Q: The target is an anti-anti-sigma factor from Geodermatophilus, or possibly one domain of it: MTRSPVPPHPPGAVWLEPGNGGVVLHLRGEVDAATVARWEQDRPSTGTDGTAQGVVVAVDASAAAFLNSTGVALLVRETDAHRRAGGRPELRNPSRAVLQVLRLTGMAGLFDVVTD
The binder is a nanobody, numbered sequentially along its chain, and starts as: QVQLQESGGGLVQAGGSLRLSCTASGRTDSIFVMGWFRQAPGKEREFVATVNLGYGITDYADSVKGRFTISRDNAKNTVYLQMNSLKPEDTAVYYCAAVELSGGFNEDFKIYWGQGTQVTVSS

Co-folded model of the target and the binder:
Amino acid sequence: MTRSPVPPHPPGAVWLEPGNGGVVLHLRGEVDAATVARWEQDRPSTGTDGTAQGVVVAVDASAAAFLNSTGVALLVRETDAHRRAGGRPELRNPSRAVLQVLRLTGMAGLFDVVTD
Amino acid sequence: QVQLQESGGGLVQAGGSLRLSCTASGRTDSIFVMGWFRQAPGKEREFVATVNLGYGITDYADSVKGRFTISRDNAKNTVYLQMNSLKPEDTAVYYCAAVELSGGFNEDFKIYWGQGTQVTVSS
């Protein structure tokens, strides 16, 4: 019962890390339906939003190669609490491909896109 | 099987305004995003604006924010681009785009393009 996203090939992955004012949702690789399903299976059930994990204030997409519509739905859902509180979630360092998918799904406007 | 009809292009003086429209026809049930891209001579086609037809969420290229407004009518098959404070740098062929959600595992979206409408902004 190891929570390991480390098969022989680097799989798509999603995880949370602490950040300023909340938590940061990190993406790696191909964030598709299989990746989202693993995220849903593995994440703790800890009551209302923010009690164990904090509010997601940003998405770090610097290691994400691809995002399909299921991956977009995850990003929108996980950042919705911050948006409802009047914030605008950052989308950090999206690849050209990731940004294009957000534009094609019509969801790019929900984020403040930040590049270094 | 989606056809896009653009209209509203033309010649306008710098500082002026122009309104583009795009109507989608055919099998439009799965179209969930419409928008505009543009291509100036010698440049690659670039993003201008989109609207999500379900949620009404809009997005704009930085170069047009505050000057261009994308909108849709209640029929959901027509979008408009209101272009204000036009600059010579806005001169381009403007292409309507429509995005269909496909059911394929590896092909999540299909994009339809219009034939384009010329916008020329004179100084």
């Amino acid at each position: 019962m190891t929570r390991s996203p480390v098969p022989p090939h680097p799989p798509g992955a999603v995880w949370l890390e602490p950040g300023n004012g909340g938590v940061v949702l990190h993406l790696r690789g191909e964030v598709d339906a299989a990746t989202v399903a693993r995220w849903e299976q593995d994440r703790p059930s800890t009551g209302t939003d923010g009690t164990a994990q904090g509010v997601v204030v940003a998405v770090d997409a610097s290691a994400a190669a691809f995002l399909n519509s299921t991956g977009v739905a995850l990003l929108v859902r996980e950042t919705d609490a911050h948006r409802r509180a009047g914030g605008r979630p950052e989308l950090r360092n999206p690849s050209r491909a990731v940004l294009q998918v957000l534009r094609l799904t019509g969801m790019a406007g929900l984020f403040d896109v930040v590049t270094d | 099987q989606v056809q896009l009809q653009e209209s509203g292009g033309g010649l306008v003086q710098a500082g002026g305004s122009l309104r583009l429209s795009c109507t989608a026809s055919g099998r439009t049930d799965s179209i969930f995003v419409m928008g505009w891209f543009r291509q100036a001579p010698g440049k690659e086609r670039e993003f201008v604006a989109t609207v999500n037809l379900g949620y009404g969420i809009t997005d704009y290229a930085d170069s047009v924010k505050g000057r261009f407004t994308i909108s849709r009518d209640n029929a959901k098959n027509t979008v408009y681009l209101q272009m204000n404070s036009l600059k010579p740098e806005d001169t381009a062929v403007y292409y309507c785009a429509a995005v269909e959600l496909s059911g394929g595992f590896n092909e999540d979206f299909k994009i339809y393009w219009g034939q384009g409408t010329q916008v020329t902004v004179s100084s």
Where do they meet?

A: Mainly along the target's Arg103 to Leu110, which is helical except at Gly106. The binder's CDR1 and CDR3 contact Leu104 and Thr105, CDR2 covers Thr105 to Leu110, and framework Phe47 lies against Arg103. All structures and binding changes here are computed predictions, not experimental observations.

Q: The first candidate is F109Y. In CDR3, the binder's Phe109 touches the target's Ser69, Val101 and Thr105. What happens?

A: Predicted stability is essentially unchanged, so the baseline stays. Tyr109 keeps only the Thr105 contact, and its hydroxyl seems to add nothing useful.

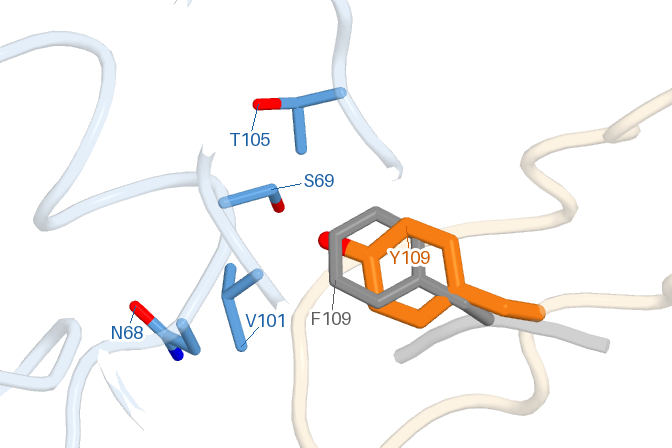
F109Y near Ser69, Val101 and Thr105, with the old side chain gray, the new one orange and target residues blue. Each close-up shows one of several predicted models, with close polar atoms joined by dashes; the text goes by what most predictions agree on, which may be fewer bonds.

Q: And N52H? In CDR2, Asn52 hydrogen-bonds to the backbone of the target's Thr105 and rests against Gly106.

A: This is predicted to stabilize the complex and becomes the baseline. His52 loses the hydrogen bond but stays on Gly106. Glycine leaves its backbone exposed, which may suit a small, flat ring.

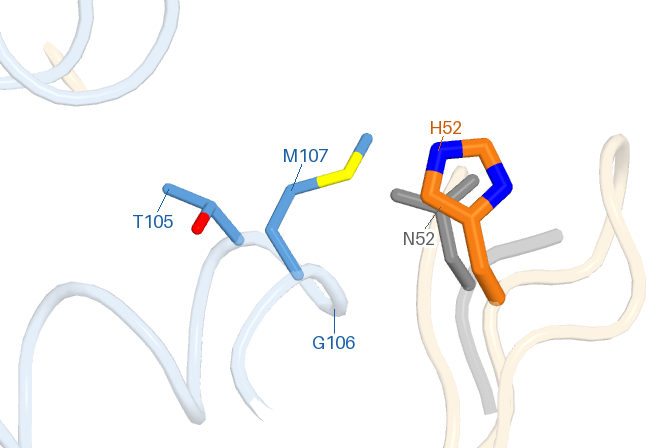
N52H beside the target's Thr105, Gly106 and Met107.

Q: What about H52Q, replacing that ring on Gly106?

A: It is predicted to destabilize the complex greatly, and no reliable binding arrangement emerges. Flexible glutamine may cover the glycine poorly.

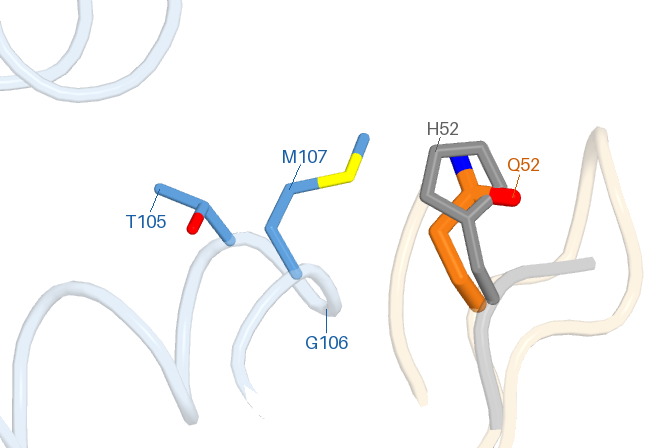
H52Q beside the target's Thr105, Gly106 and Met107.

Q: Next come T50N, D108N and F109S together. Thr50 in CDR2 grazes the target's Arg103, Asp108 in CDR3 has no lasting contact, and Phe109 now lies on Leu104.

A: The trio is predicted to destabilize the complex severely, leaving the binder's placement uncertain. Losing nonpolar cover for Leu104 could matter, but no single mutation can be blamed.

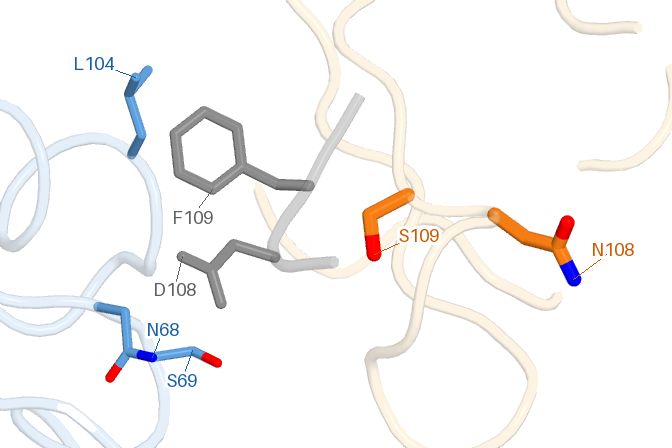
F109S and D108N laid onto the earlier pose, near the target's Asn68, Ser69 and Leu104.

Q: How does H52W fare, again at the Gly106 contact?

A: A large destabilization is predicted, with no dependable pose. Tryptophan's double ring is probably too bulky so close to the target's backbone.

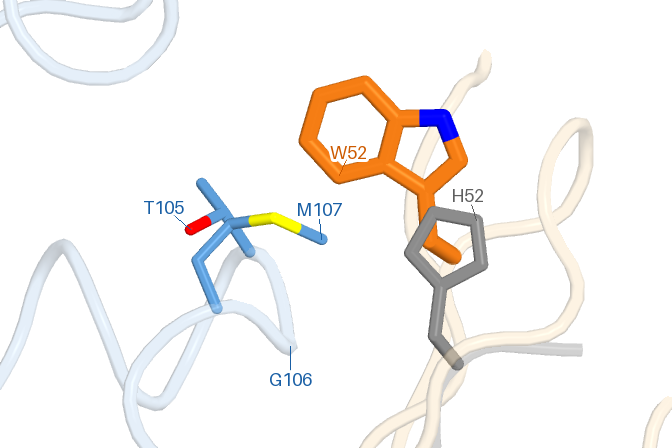
H52W beside the target's Thr105, Gly106 and Met107.

Q: In the baseline, CDR2's Asp59 forms a salt bridge with the target's Arg103 and touches Ala108 and Gly109. What does D59S do?

A: It is predicted to destabilize the complex sharply, and the binder finds no clear position. Serine is shorter and uncharged, so losing the salt bridge is a likely cause.

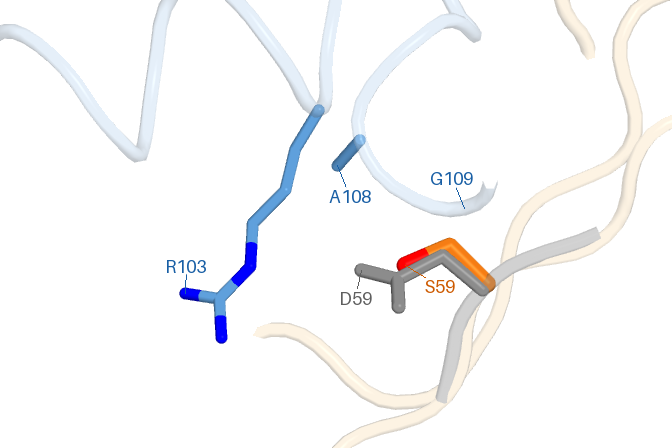
D59S laid onto the earlier pose, near the target's Arg103, Ala108 and Gly109.

Q: And I57T? Ile57, also in CDR2, nestles against the target's Met107, Gly109 and Leu110.

A: Predicted stability falls steeply, and the docking becomes unreliable. Threonine keeps the branching but is smaller and polar, probably a poor match for this greasy patch.

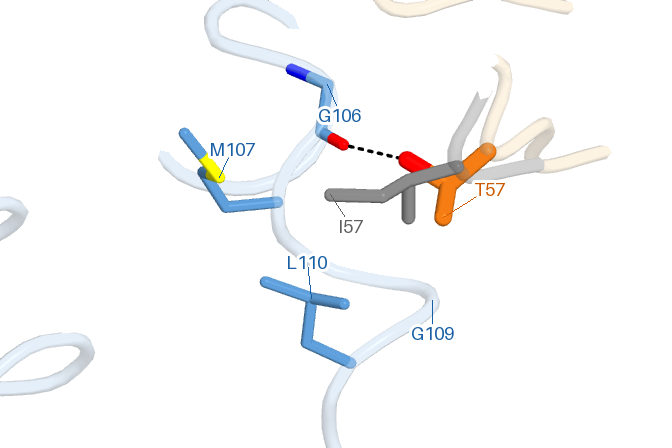
I57T beside the target's Met107, Gly109 and Leu110.

Q: Val33 in CDR1 touches the target's Thr105. What about V33N?

A: That is predicted to destabilize the complex greatly, with no trustworthy pose. An amide here may be buried without hydrogen-bond partners.

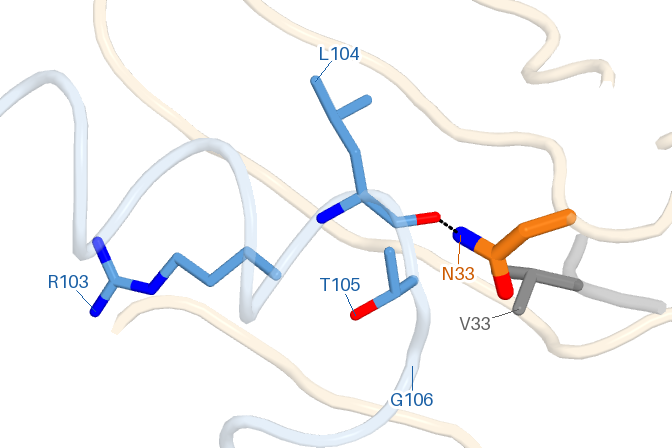
V33N beside the target's Leu104, Thr105 and Gly106.

Q: Ile111 in CDR3 leans on the target's Leu104. How does I111F do?

A: The prediction is a severe destabilization, without a settled interface. Phenylalanine is still hydrophobic, so its size or shape is the likelier problem.

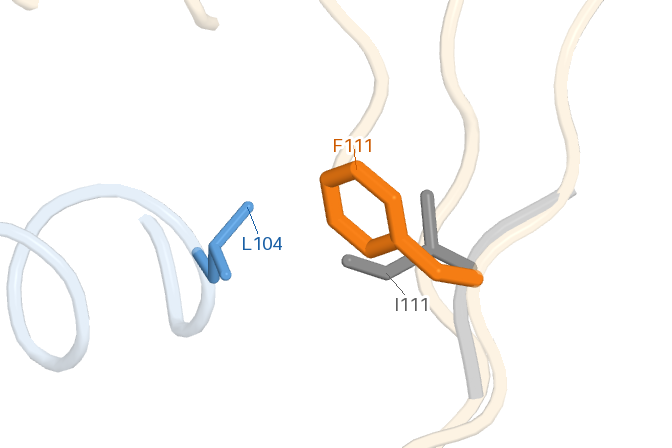
I111F laid onto the earlier pose, near the target's Leu104.

Q: And I111D, at the same Leu104 contact?

A: It too is predicted to destabilize the complex heavily, leaving the pose unresolved. Burying a charge against leucine would probably be costly.

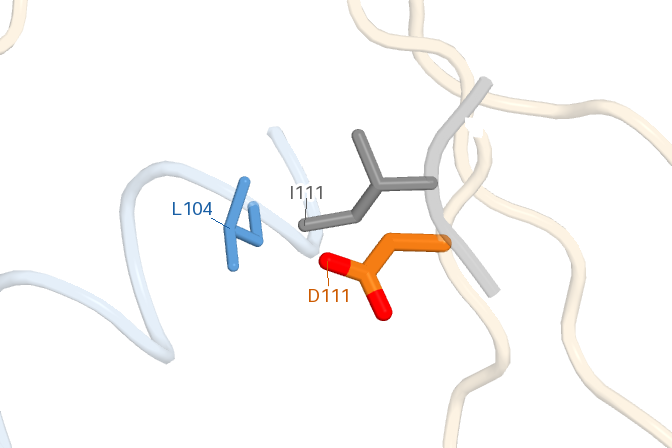
I111D beside the target's Leu104.

Q: What of I31T? In CDR1, Ile31 makes no consistent contact with the target.

A: A large loss of stability is predicted, and the binder has no convincing placement. The contacts don't explain this, though Ile31 might support the loop's shape.

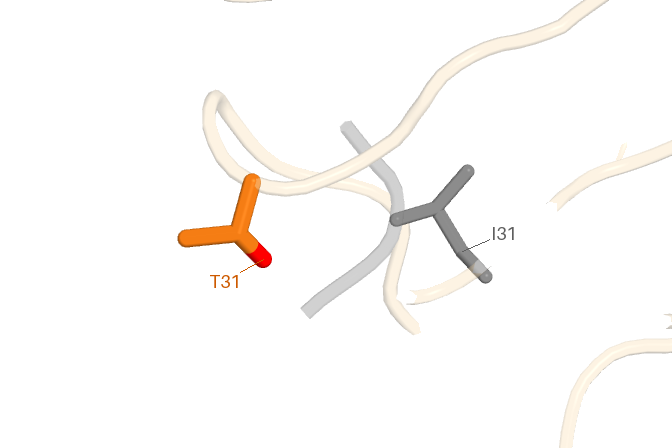
I31T laid onto the earlier pose, with no target residue close enough to draw.

Q: Now T50W, I57H and F109M together. Thr50 brushes the target's Arg103, Ile57 meets Met107, Gly109 and Leu110, and Phe109 contacts Leu104.

A: The combination is predicted to destabilize the complex greatly, and no reliable pose remains. Crowding at position 50 or polarity at 57 could contribute, but the effects can't be separated.

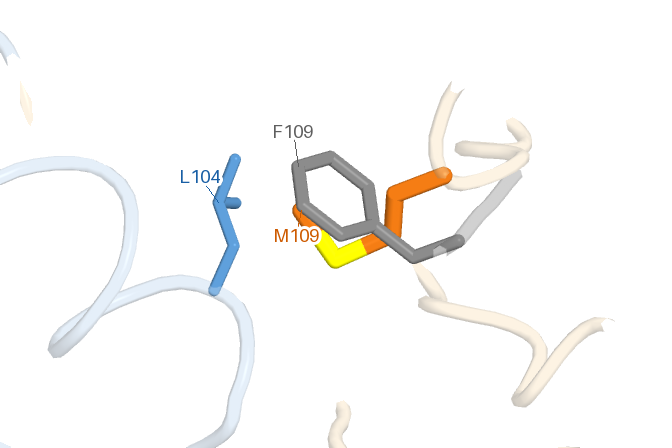
F109M laid onto the earlier pose, near the target's Leu104.

Q: Tyr55 in CDR2 lies against the target's Met107. What does Y55P do?

A: Predicted stability drops sharply, and the binding arrangement is left in doubt. Proline removes an aromatic partner for methionine and may also distort the loop. The N52H design remains the baseline.

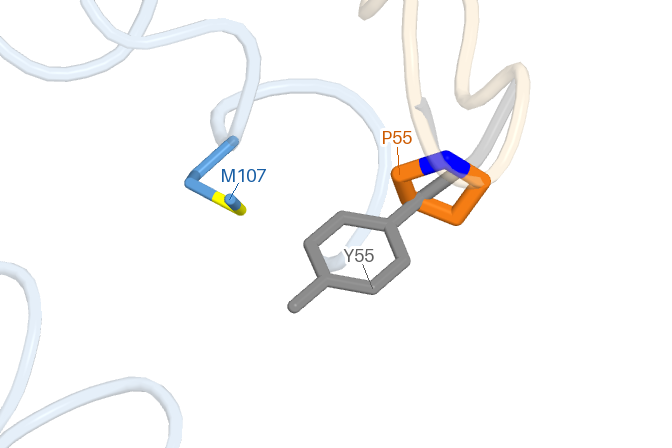
Y55P laid onto the earlier pose, near the target's Met107.

Q: What about F109L alone, replacing the ring on the target's Leu104?

A: It is predicted to stabilize the complex and is carried forward. Leu109 touches Thr105, while the binder's Val33 and Phe37 gain contact with Leu104. A smaller hydrophobic side chain may let its neighbors settle closer.

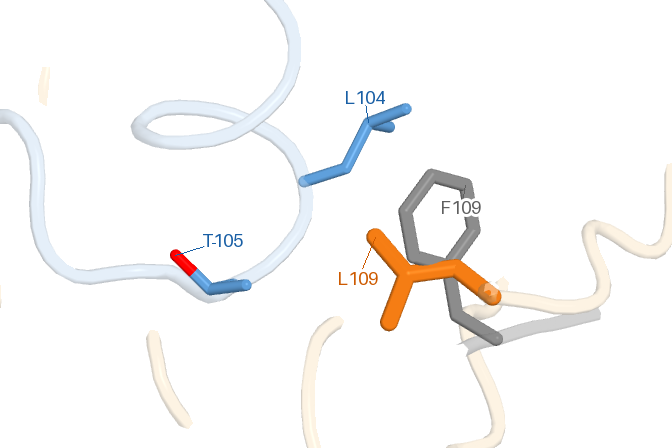
F109L beside the target's Leu104 and Thr105.

Q: And L109W, where that leucine meets Thr105?

A: This is predicted to destabilize the complex, so leucine stays. Trp109 reaches the target's Ser69, Val101 and Thr105, but the binder's Phe37 loses Leu104. The larger ring may gain reach at the expense of fit nearby.

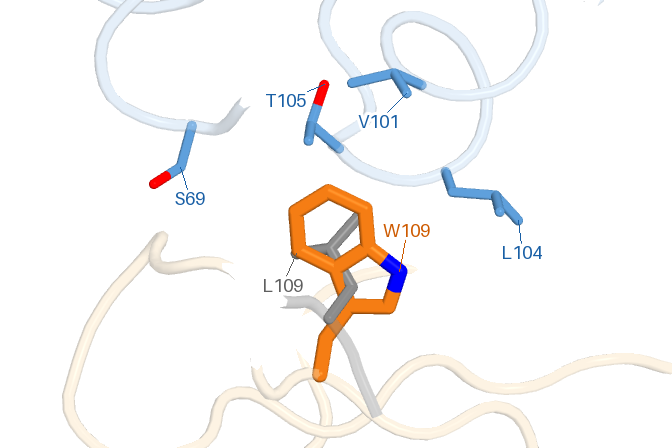
L109W beside the target's Ser69, Val101, Leu104 and Thr105.

Q: His52 still rests on the target's Gly106. What does H52N do in this baseline?

A: The reversal is predicted to destabilize the complex, and histidine is kept. Asn52 touches Gly106 and regains the hydrogen bond to Thr105's backbone, which apparently doesn't make up for the ring's fit.

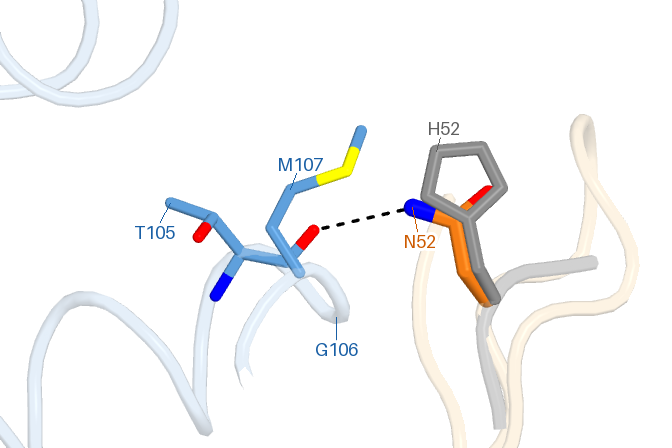
H52N beside the target's Thr105, Gly106 and Met107.

Q: And F32R, N106F and I111V together? Phe32 in CDR1 touches the target's Thr105, Asn106 in CDR3 has no regular contact, and Ile111 meets Leu104.

A: The set is predicted to stabilize the complex and becomes the baseline. Arg32 makes no lasting contact, Phe106 just skims the target's Ser69, and Val111 stays on Leu104. The binder's Val33 also gains contact with Gly106. A closer fit is plausible, but no one mutation can take the credit.

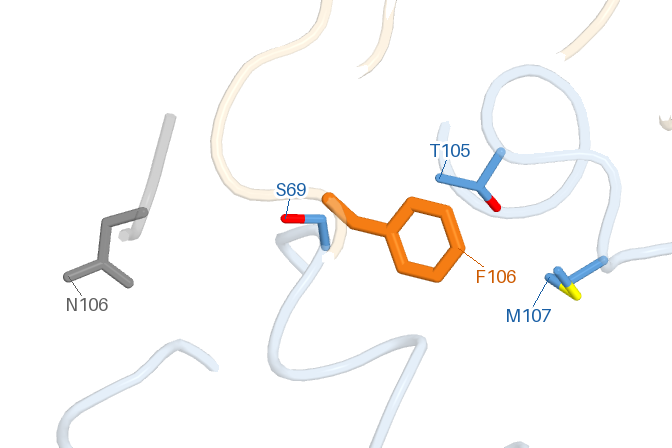
N106F with the old binder laid onto the new pose, near the target's Ser69, Thr105 and Met107.

Q: Which design is best overall?

A: That last one, carrying F32R, N52H, N106F, F109L and I111V. Its complex is predicted to be far more stable than the starting one, though the modelled interface is only moderately certain.
Its sequence is: QVQLQESGGGLVQAGGSLRLSCTASGRTDSIRVMGWFRQAPGKEREFVATVHLGYGITDYADSVKGRFTISRDNAKNTVYLQMNSLKPEDTAVYYCAAVELSGGFFEDLKVYWGQGTQVTVSS

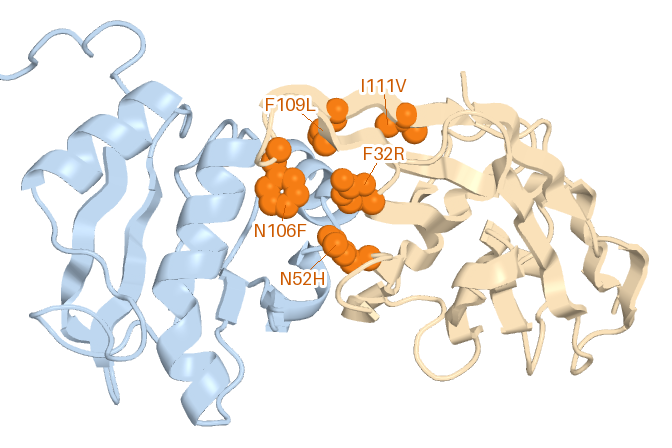
The final complex, with the target pale blue, the binder pale orange and side chains that differ from the start as orange spheres.

Q: What does this target want from a binder?

A: The predictions favor compact hydrophobic side chains around the target's Leu104 and Thr105, supplied by the binder's Val33, Val99, Leu109 and Val111. They favor histidine at binder position 52 against Gly106, even over a hydrogen-bonding asparagine. Tyr55 and Ile57 give nonpolar cover to the Met107 to Leu110 patch, while Arg103 pairs with acidic Asp59 and rests against Phe47.

They disfavor polar replacements at binder positions 33 and 57, losing the charge at 59, proline at 55, glutamine or tryptophan at 52, tryptophan at 109, and phenylalanine or aspartate at 111. They also favor keeping Ile31, a reminder that a residue without steady target contact is not necessarily free to change.